The surface that this nanobody covers on phosphoribosyl-ATP pyrophosphatase from Burkholderia pseudomallei is built almost entirely from helices. It presents aliphatic and aromatic side chains along with polar groups and charges of both signs.

The target sequence is: MTQSTTEDTLLRLAAVIDSRKGGDPEQSYVSRLFHKGDDAILKKIGEEATEVVLAAKDVRQGGAPSALVGEVADLWFHCLVALSHFDLSPADVIAELERREGMSGIEEKALRKRREREENGG

The starting binder, a VHH domain of 118 residues, is: QVQLQESGGGLVQAGGSLRLSCTTSGFDIDLLVLSWFRQAPGEEREFVGRIIIVLAQTRYADSVKGRFTISRDNAKNTFYLQMNSLKTEDTAVYYCAARETAQKEDYWGQGTQVTVSS

Computed backbone of the complex, before any changes:
């Protein structure tokens, strides 16, 4: 059995979340979120983002770093629920991040220099 | 309704083995985080081990690592704590606690007594 990668773990979690659409809200927290609708999901994101900020401030003052990790995990989880609600997945987010990394500084610098030459030489 | 029920506690001699069970209902089992804790008289509740289903991960306290194993019944909502090479210091009330991934608070069972005699 090959070890799971971080990406495989996130994709596996997202697949479980996605499969809970239309499920029994009495049998699953995630099904309950989907049943309540997108405002409930989005509210959880706001709540967890606040908890991340508070946990980070606590770490600065000597609090446990594991508490910050916990709050970030909760935020990521609810972001995955939101993505699923809008028929998206973490693969879409990874693709966007990869697109940003594919824009090299050389390419951006070349484009900027070309614009400058056109404006000055023009 | 969420429910947790421990069973399997009892008296066992040092060096012996015992298997505790925790039967769960009302949880999304694919997202379940299930933990075992213990509390000796006059002591704080101590983490023993945890299984995180979606991550396929188990984690154990250093004091029990290599001696205790968490497993599950694939066909049922039952989880086990297999305790081997028991020591008198393992004497405690053992609690099963569970939540779904991303919920913050555990639901707790009522506990089962384990007594290890020398």
């Amino acid at each position: 059995m090959t070890q799971s990668t971080t990406e495989d773990t996130l994709l596996r979690l997202a697949a479980v979340i996605d499969s809970r659409k239309g499920g029994d809200p009495e049998q699953s927290y995630v099904s309950r979120l989907f049943h309540k609708g997108d405002d409930a999901i989005l509210k959880k994101i706001g709540e967890e983002a606040t908890e991340v900020v508070l946990a980070a401030k606590d770490v600065r003052q000597g609090g446990a770093p594991s508490a910050l990790v916990g709050e970030v995990a909760d935020l990521w989880f609810h972001c995955l629920v939101a993505l699923s609600h809008f028929d998206l997945s973490p693969a879409d987010v990874i693709a966007e991040l990869e697109r940003r990394e594919g824009m090299s500084g050389i390419e951006e610098k070349a484009l900027r220099k070309r614009r400058e030459r056109e404006e000055n030489g023009g | 309704q969420v429910q947790l029920q421990e069973s399997g506690g009892g008296l066992v001699q040092a060096g012996g083995s015992l298997r505790l069970s925790c039967t769960t209902s009302g949880f999304d089992i694919d997202l379940l985080v299930l933990s075992w804790f213990r509390q000796a008289p006059g002591e704080e509740r101590e983490f023993v081990g945890r299984i995180i289903i979606v991550l396929a991960q188990t984690r154990y306290a250093d004091s029990v690592k290599g001696r205790f194993t968490i497993s599950r019944d694939n066909a049922k909502n039952t989880f086990y704590l297999q305790m081997n090479s028991l020591k008198t210091e393992d004497t405690a009330v053992y609690y099963c606690a569970a939540r779904e991934t991303a919920q913050k608070e555990d639901y707790w069972g009522q506990g089962t007594q384990v007594t290890v005699s020398s």

Residues are numbered sequentially along each chain, not by an antibody scheme. All structures and binding effects described here come from computation rather than measurement. Each candidate is a single swap in the best design so far and is judged against it.

The first candidate changes Leu31 to Val in the binder's CDR1, and its predicted grip on the target is looser than before. Valine is still hydrophobic but is shorter and branches nearer the backbone. Neither this candidate nor the starting design settles into a reliable pose, so no particular contact can be blamed. Leucine stays.

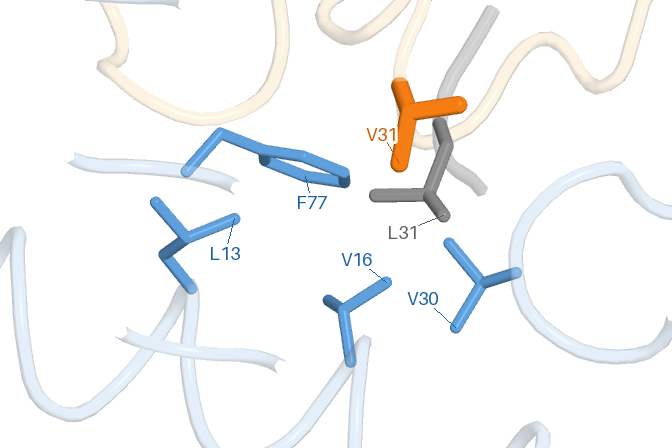
Leu31 to Val, with the old side chain in gray, the new one in orange, and target residues Leu13, Val16, Val30 and Phe77 in blue. Only one of the repeated predictions is pictured each time, with dashes for its possible hydrogen bonds; the discussion ignores those that don't recur across predictions.

Swapping Asp30 to Asn, also in CDR1, is predicted to make the binder stick less tightly. The amide preserves the size of aspartate while removing its negative charge. The charge may therefore matter, although the binder's placement is too uncertain in both versions to identify a partner.

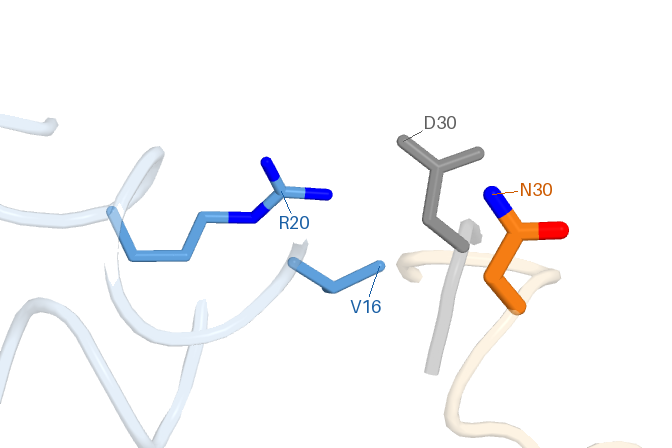
Asp30 to Asn, shown with target residues Val16 and Arg20.

The Glu100 to Lys candidate is expected to lose affinity for the target. This swap reverses a charge in CDR3, replacing a carboxylate with an amine on a longer chain. With no dependable pose before or after, the loss cannot be traced to a specific repulsion.

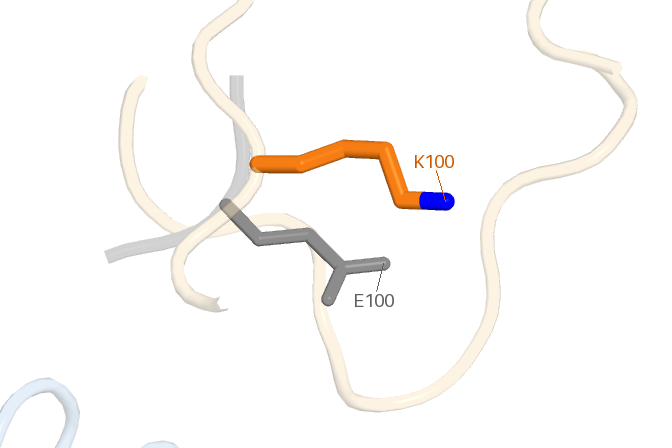
Glu100 to Lys, with the old binder laid onto the new pose and no target residue near enough to draw.

Changing Gln103 to Tyr makes the binder inferior to the best design so far in predicted binding. A flexible CDR3 amide becomes an aromatic ring, which offers more surface to bury but needs a place to fit. The modelled complex remains uncertain, and glutamine is kept.

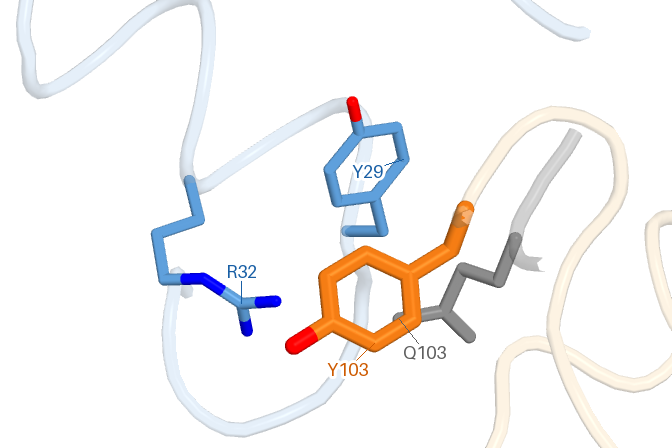
Gln103 to Tyr, shown with target residues Tyr29 and Arg32.

With Asp30 to Gly, the computed grip is looser than before. Glycine removes the side chain and frees the CDR1 backbone, again without yielding a trustworthy pose. Asparagine and glycine have little in common except that both give up the charge, which suggests that the carboxylate is the useful feature.

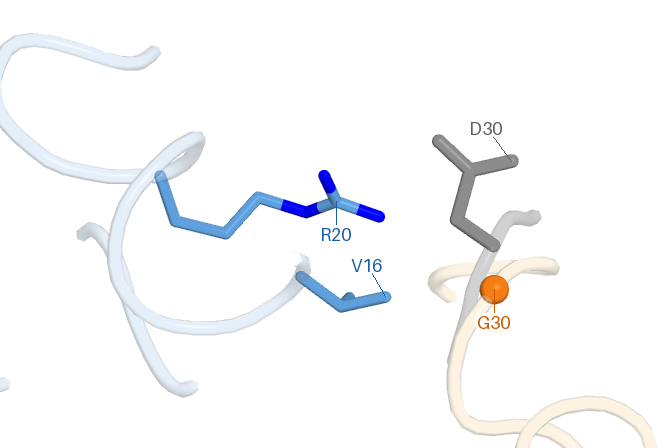
Asp30 to Gly, shown with target residues Val16 and Arg20.

Swapping Glu100 to Asp makes the modelled binder hold the target less tightly. Here the CDR3 charge survives, on a side chain shorter by one methylene group. No contacts can be assigned, but negative charge alone appears insufficient at this position.

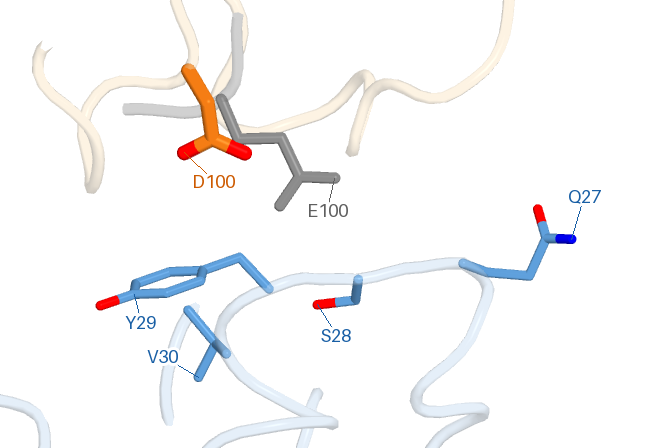
Glu100 to Asp, shown with target residues Gln27, Ser28, Tyr29 and Val30.

The Leu55 to His candidate is predicted to lose affinity. In CDR2, an aliphatic side chain gives way to a polar ring that usually needs hydrogen-bond partners when buried. Neither version docks convincingly, so the cause remains open and leucine is retained.

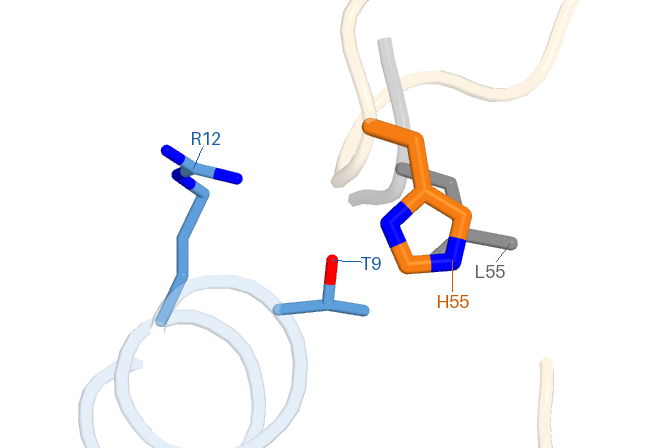
Leu55 to His, shown with target residues Thr9 and Arg12.

In computed binding, Glu100 to Val leaves the binder behind the best design so far. Valine is short and uncharged, and the pose is still unresolved. Since lysine, aspartate and valine all fall short, this CDR3 position plausibly needs the reach and the acidic group of glutamate together.

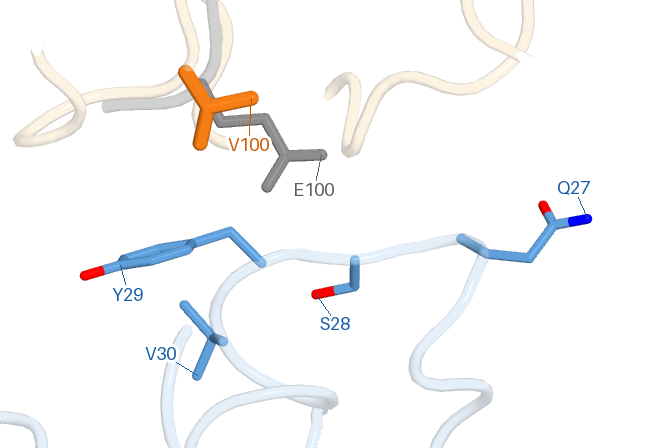
Glu100 to Val, shown with target residues Gln27, Ser28, Tyr29 and Val30.

The Asp28 to Asn candidate has a looser predicted grip than before. Asparagine can still form hydrogen bonds from this CDR1 position, but it cannot form a salt bridge. That difference could account for the result, though neither structure is reliable enough to show it.

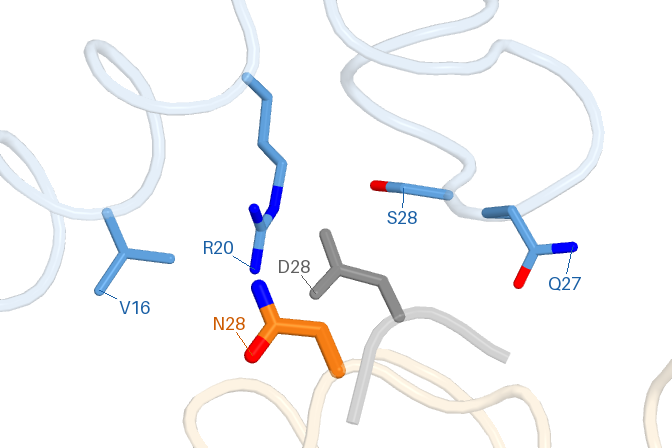
Asp28 to Asn, shown with target residues Val16, Arg20, Gln27 and Ser28.

Changing Phe27 to Trp is expected to make the binder stick less tightly. The swap enlarges an aromatic residue in CDR1, which could disturb the loop's own packing, but there are no credible contacts against which to check that idea. The starting sequence is still the best design so far.

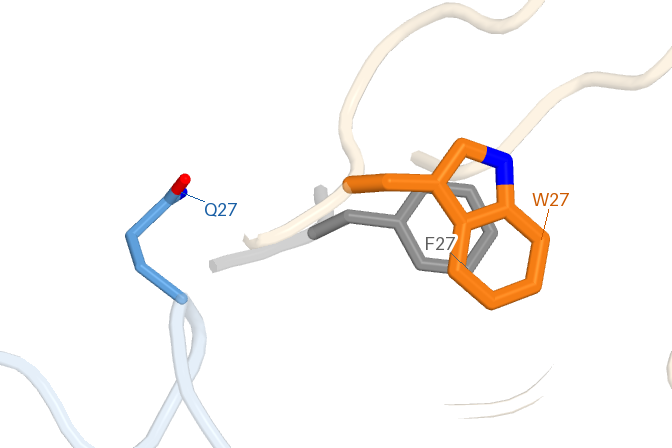
Phe27 to Trp, shown with target residue Gln27.

The Thr101 to Leu candidate is predicted to gain a great deal of affinity. With threonine at this CDR3 position the binder has no settled placement. With leucine it takes up a defined pose, and the new side chain rests against the target's Leu13 and Phe77.

Threonine is short and carries a hydroxyl that is costly to bury without a partner. Leucine reaches farther and presents only hydrocarbon, a good match for an aliphatic side chain and an aromatic ring. It probably supplies a hydrophobic anchor around which the other loops can find their partners. Leu101 is carried forward.

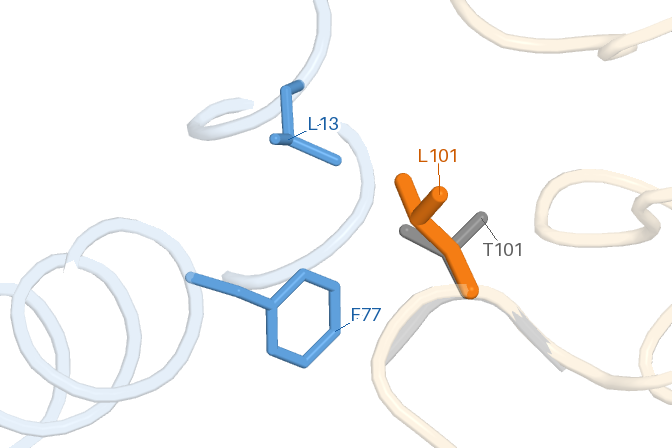
Thr101 to Leu, shown with target residues Leu13 and Phe77.

Swapping Asp28 to Glu makes the binder far inferior to the best design so far in modelled binding. Before the swap, the binder's Asp28 forms a salt bridge with target Arg20, and it both hydrogen bonds to and lies against target Ser28. Afterward, the complex no longer has a reliable pose.

The charge is unchanged, so the likely problem is geometry: an extra methylene may carry the carboxylate past the point where it can serve both partners. Together with the earlier asparagine result, this suggests that both length and charge count. Aspartate stays.

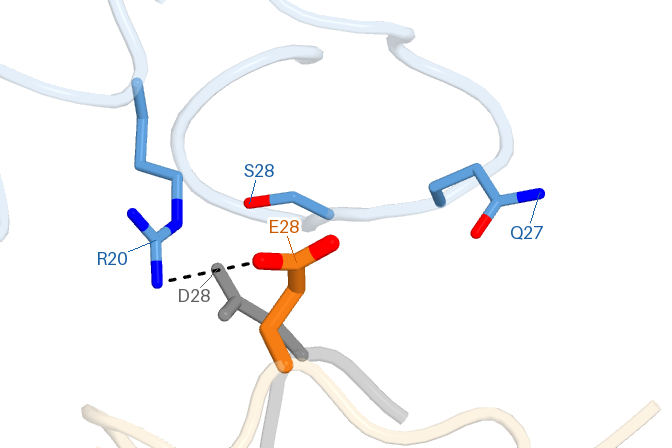
Asp28 to Glu, shown with target residues Arg20, Gln27 and Ser28.

With Ala56 to Arg in CDR2, the predicted grip is tighter than before. Alanine makes no lasting contact, whereas the new arginine lies against the target's Arg12. This brings two positive charges close together, which would ordinarily be unfavorable. Arginines can, however, stack their flat guanidinium groups and touch along their aliphatic stems, and the added packing may outweigh the repulsion. Arg56 joins Leu101 in the best design so far.

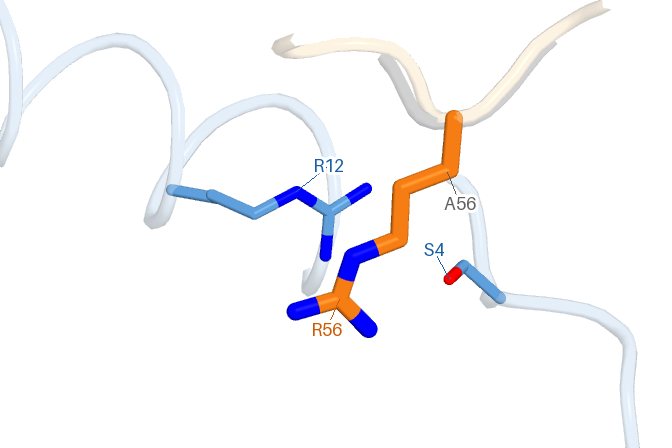
Ala56 to Arg, shown with target residues Ser4 and Arg12.

Changing Ala102 to Gly in CDR3 makes the modelled binder stick more tightly. Alanine sits against the target's Phe77, while glycine only grazes target residues Tyr29, Asp74, Phe77 and His78. Such faint contacts do not explain the gain by themselves. Losing the methyl group may let the loop settle closer, or allow a backbone conformation that alanine resists. Gly102 is kept.

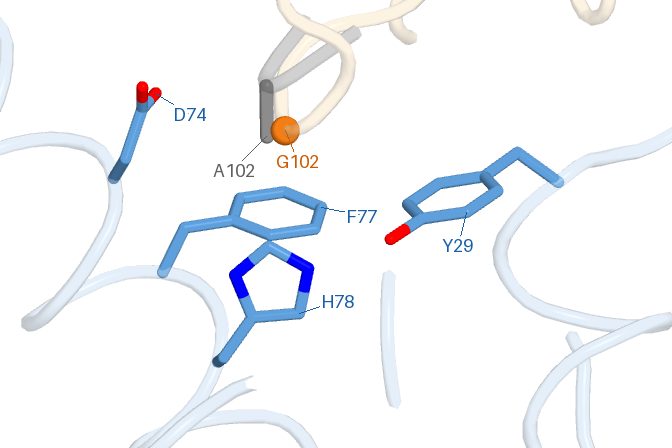
Ala102 to Gly, shown with target residues Tyr29, Asp74, Phe77 and His78.

The Ile29 to Leu candidate is expected to keep about the affinity of the best design so far. Neither isomer makes steady contact with the target from this CDR1 position. A backbone hydrogen bond between the binder's neighboring Asp28 and the target's Gln27 is lost, apparently at little net cost. With no advantage to the swap, isoleucine remains.

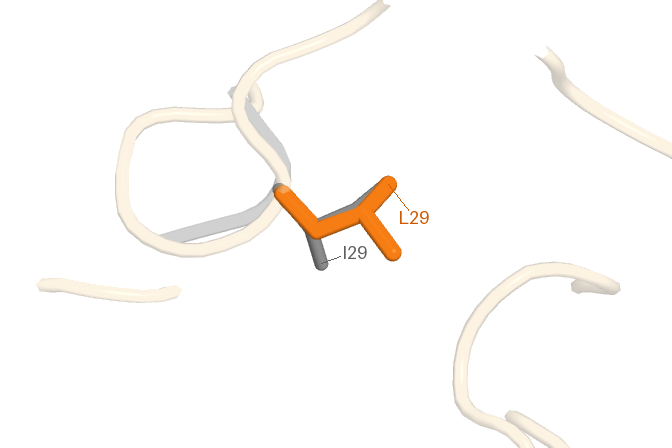
Ile29 to Leu, with no target residue near enough to draw.

In predicted binding, Leu32 to Ser makes the binder superior to the best design so far. This CDR1 residue has no persistent contact with the target in either form, so direct contacts do not account for the gain. A small polar side chain might ease the packing of the binder's own loops, but that is conjecture. Ser32 is carried forward.

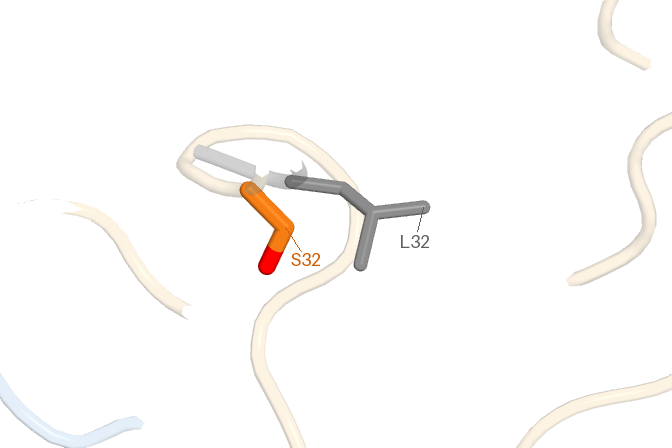
Leu32 to Ser, with no target residue close enough to be shown.

The Gln57 to Ser candidate's computed grip is neither appreciably tighter nor looser than before. One neutral polar residue replaces another in CDR2, and neither engages the target consistently. The position seems indifferent to this loss of length, and glutamine stays.

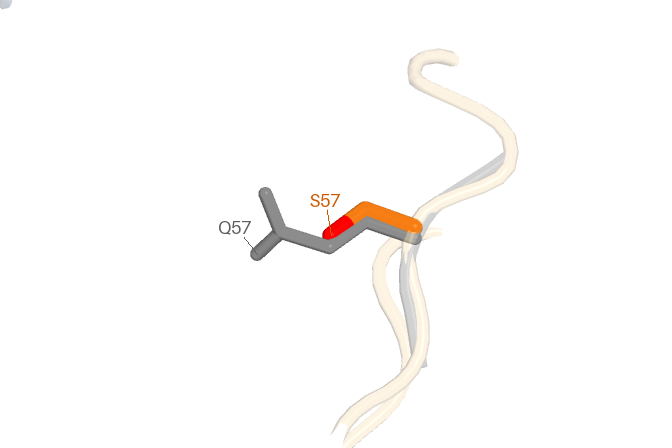
Gln57 to Ser, with no target residue near enough to appear.

Swapping Leu31 to Tyr is predicted to make the binder stick far less tightly. The CDR1 leucine nestles against the target's Val16 and Val30, and with tyrosine the defined pose disappears. A long, rigid ring tipped with a hydroxyl is probably too bulky or too polar for this small nonpolar patch. Valine also fared worse here, though in the starting design, so leucine appears to offer a suitable size and shape. It is retained.

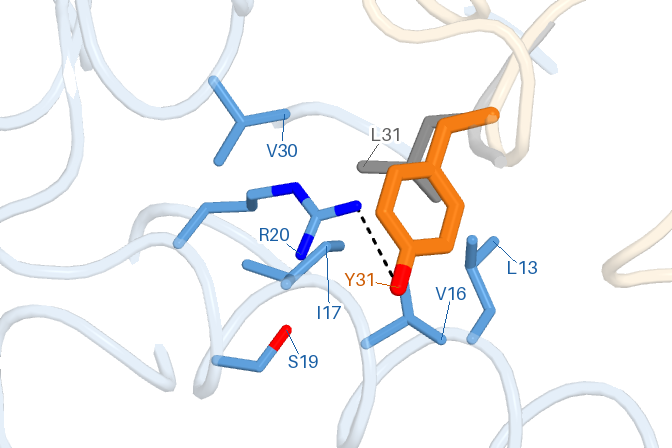
Leu31 to Tyr, shown with target residues including Leu13, Val16, Ile17, Arg20 and Val30.

The best design overall combines Leu32 to Ser, Ala56 to Arg, Thr101 to Leu and Ala102 to Gly. It is predicted to bind far better than the starting design, and its interface is modelled with confidence.

Its sequence is: QVQLQESGGGLVQAGGSLRLSCTTSGFDIDLSVLSWFRQAPGEEREFVGRIIIVLRQTRYADSVKGRFTISRDNAKNTFYLQMNSLKTEDTAVYYCAARELGQKEDYWGQGTQVTVSS

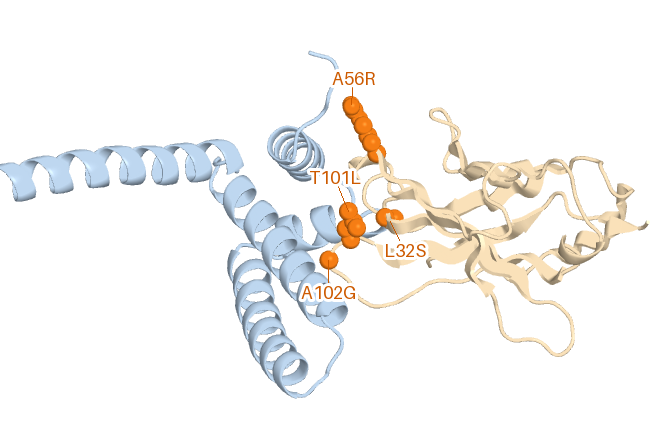
The whole final complex, with the target in pale blue, the binder in pale orange, and the side chains that differ from the start as orange spheres.

The predictions favor a binder that meets this target's nonpolar patches with medium-sized aliphatic side chains. In the final model, binder Leu101 rests on target Phe77, binder Leu31 on target Val16 and Val30, and binder Val54 on target Arg12, Leu13 and Val16. Leucine is preferred to threonine at 101, and to both valine and tyrosine at 31. Beside these anchors, the binder does better with glycine than alanine at 102, with leucine than histidine at 55, and with an arginine at 56 that lies against target Arg12 despite their like charges.

The favored polar contacts are just as particular. Binder Asp28 and Asp30 both form salt bridges with target Arg20, which offers a likely reason why removing either charge is unfavorable. Binder Glu100 hydrogen bonds to the backbone of target Tyr29 and, like binder Gln103, leans against that residue. Binder Lys104 pairs with the target's acidic Glu48, Glu71 and Asp74, so a positive charge looks well suited there, although neither it nor Val54 is tested by a swap. Away from direct contact, serine is favored over leucine at binder position 32, while 29 and 57 tolerate conservative changes.

What the predictions discourage is adding aromatic bulk at binder positions 27, 31 or 103, removing the negative charge at 28, 30 or 100, and treating aspartate and glutamate as interchangeable. They favor the shorter acid at 28, the longer one at 100, and well-fitted leucines at 31 and 101.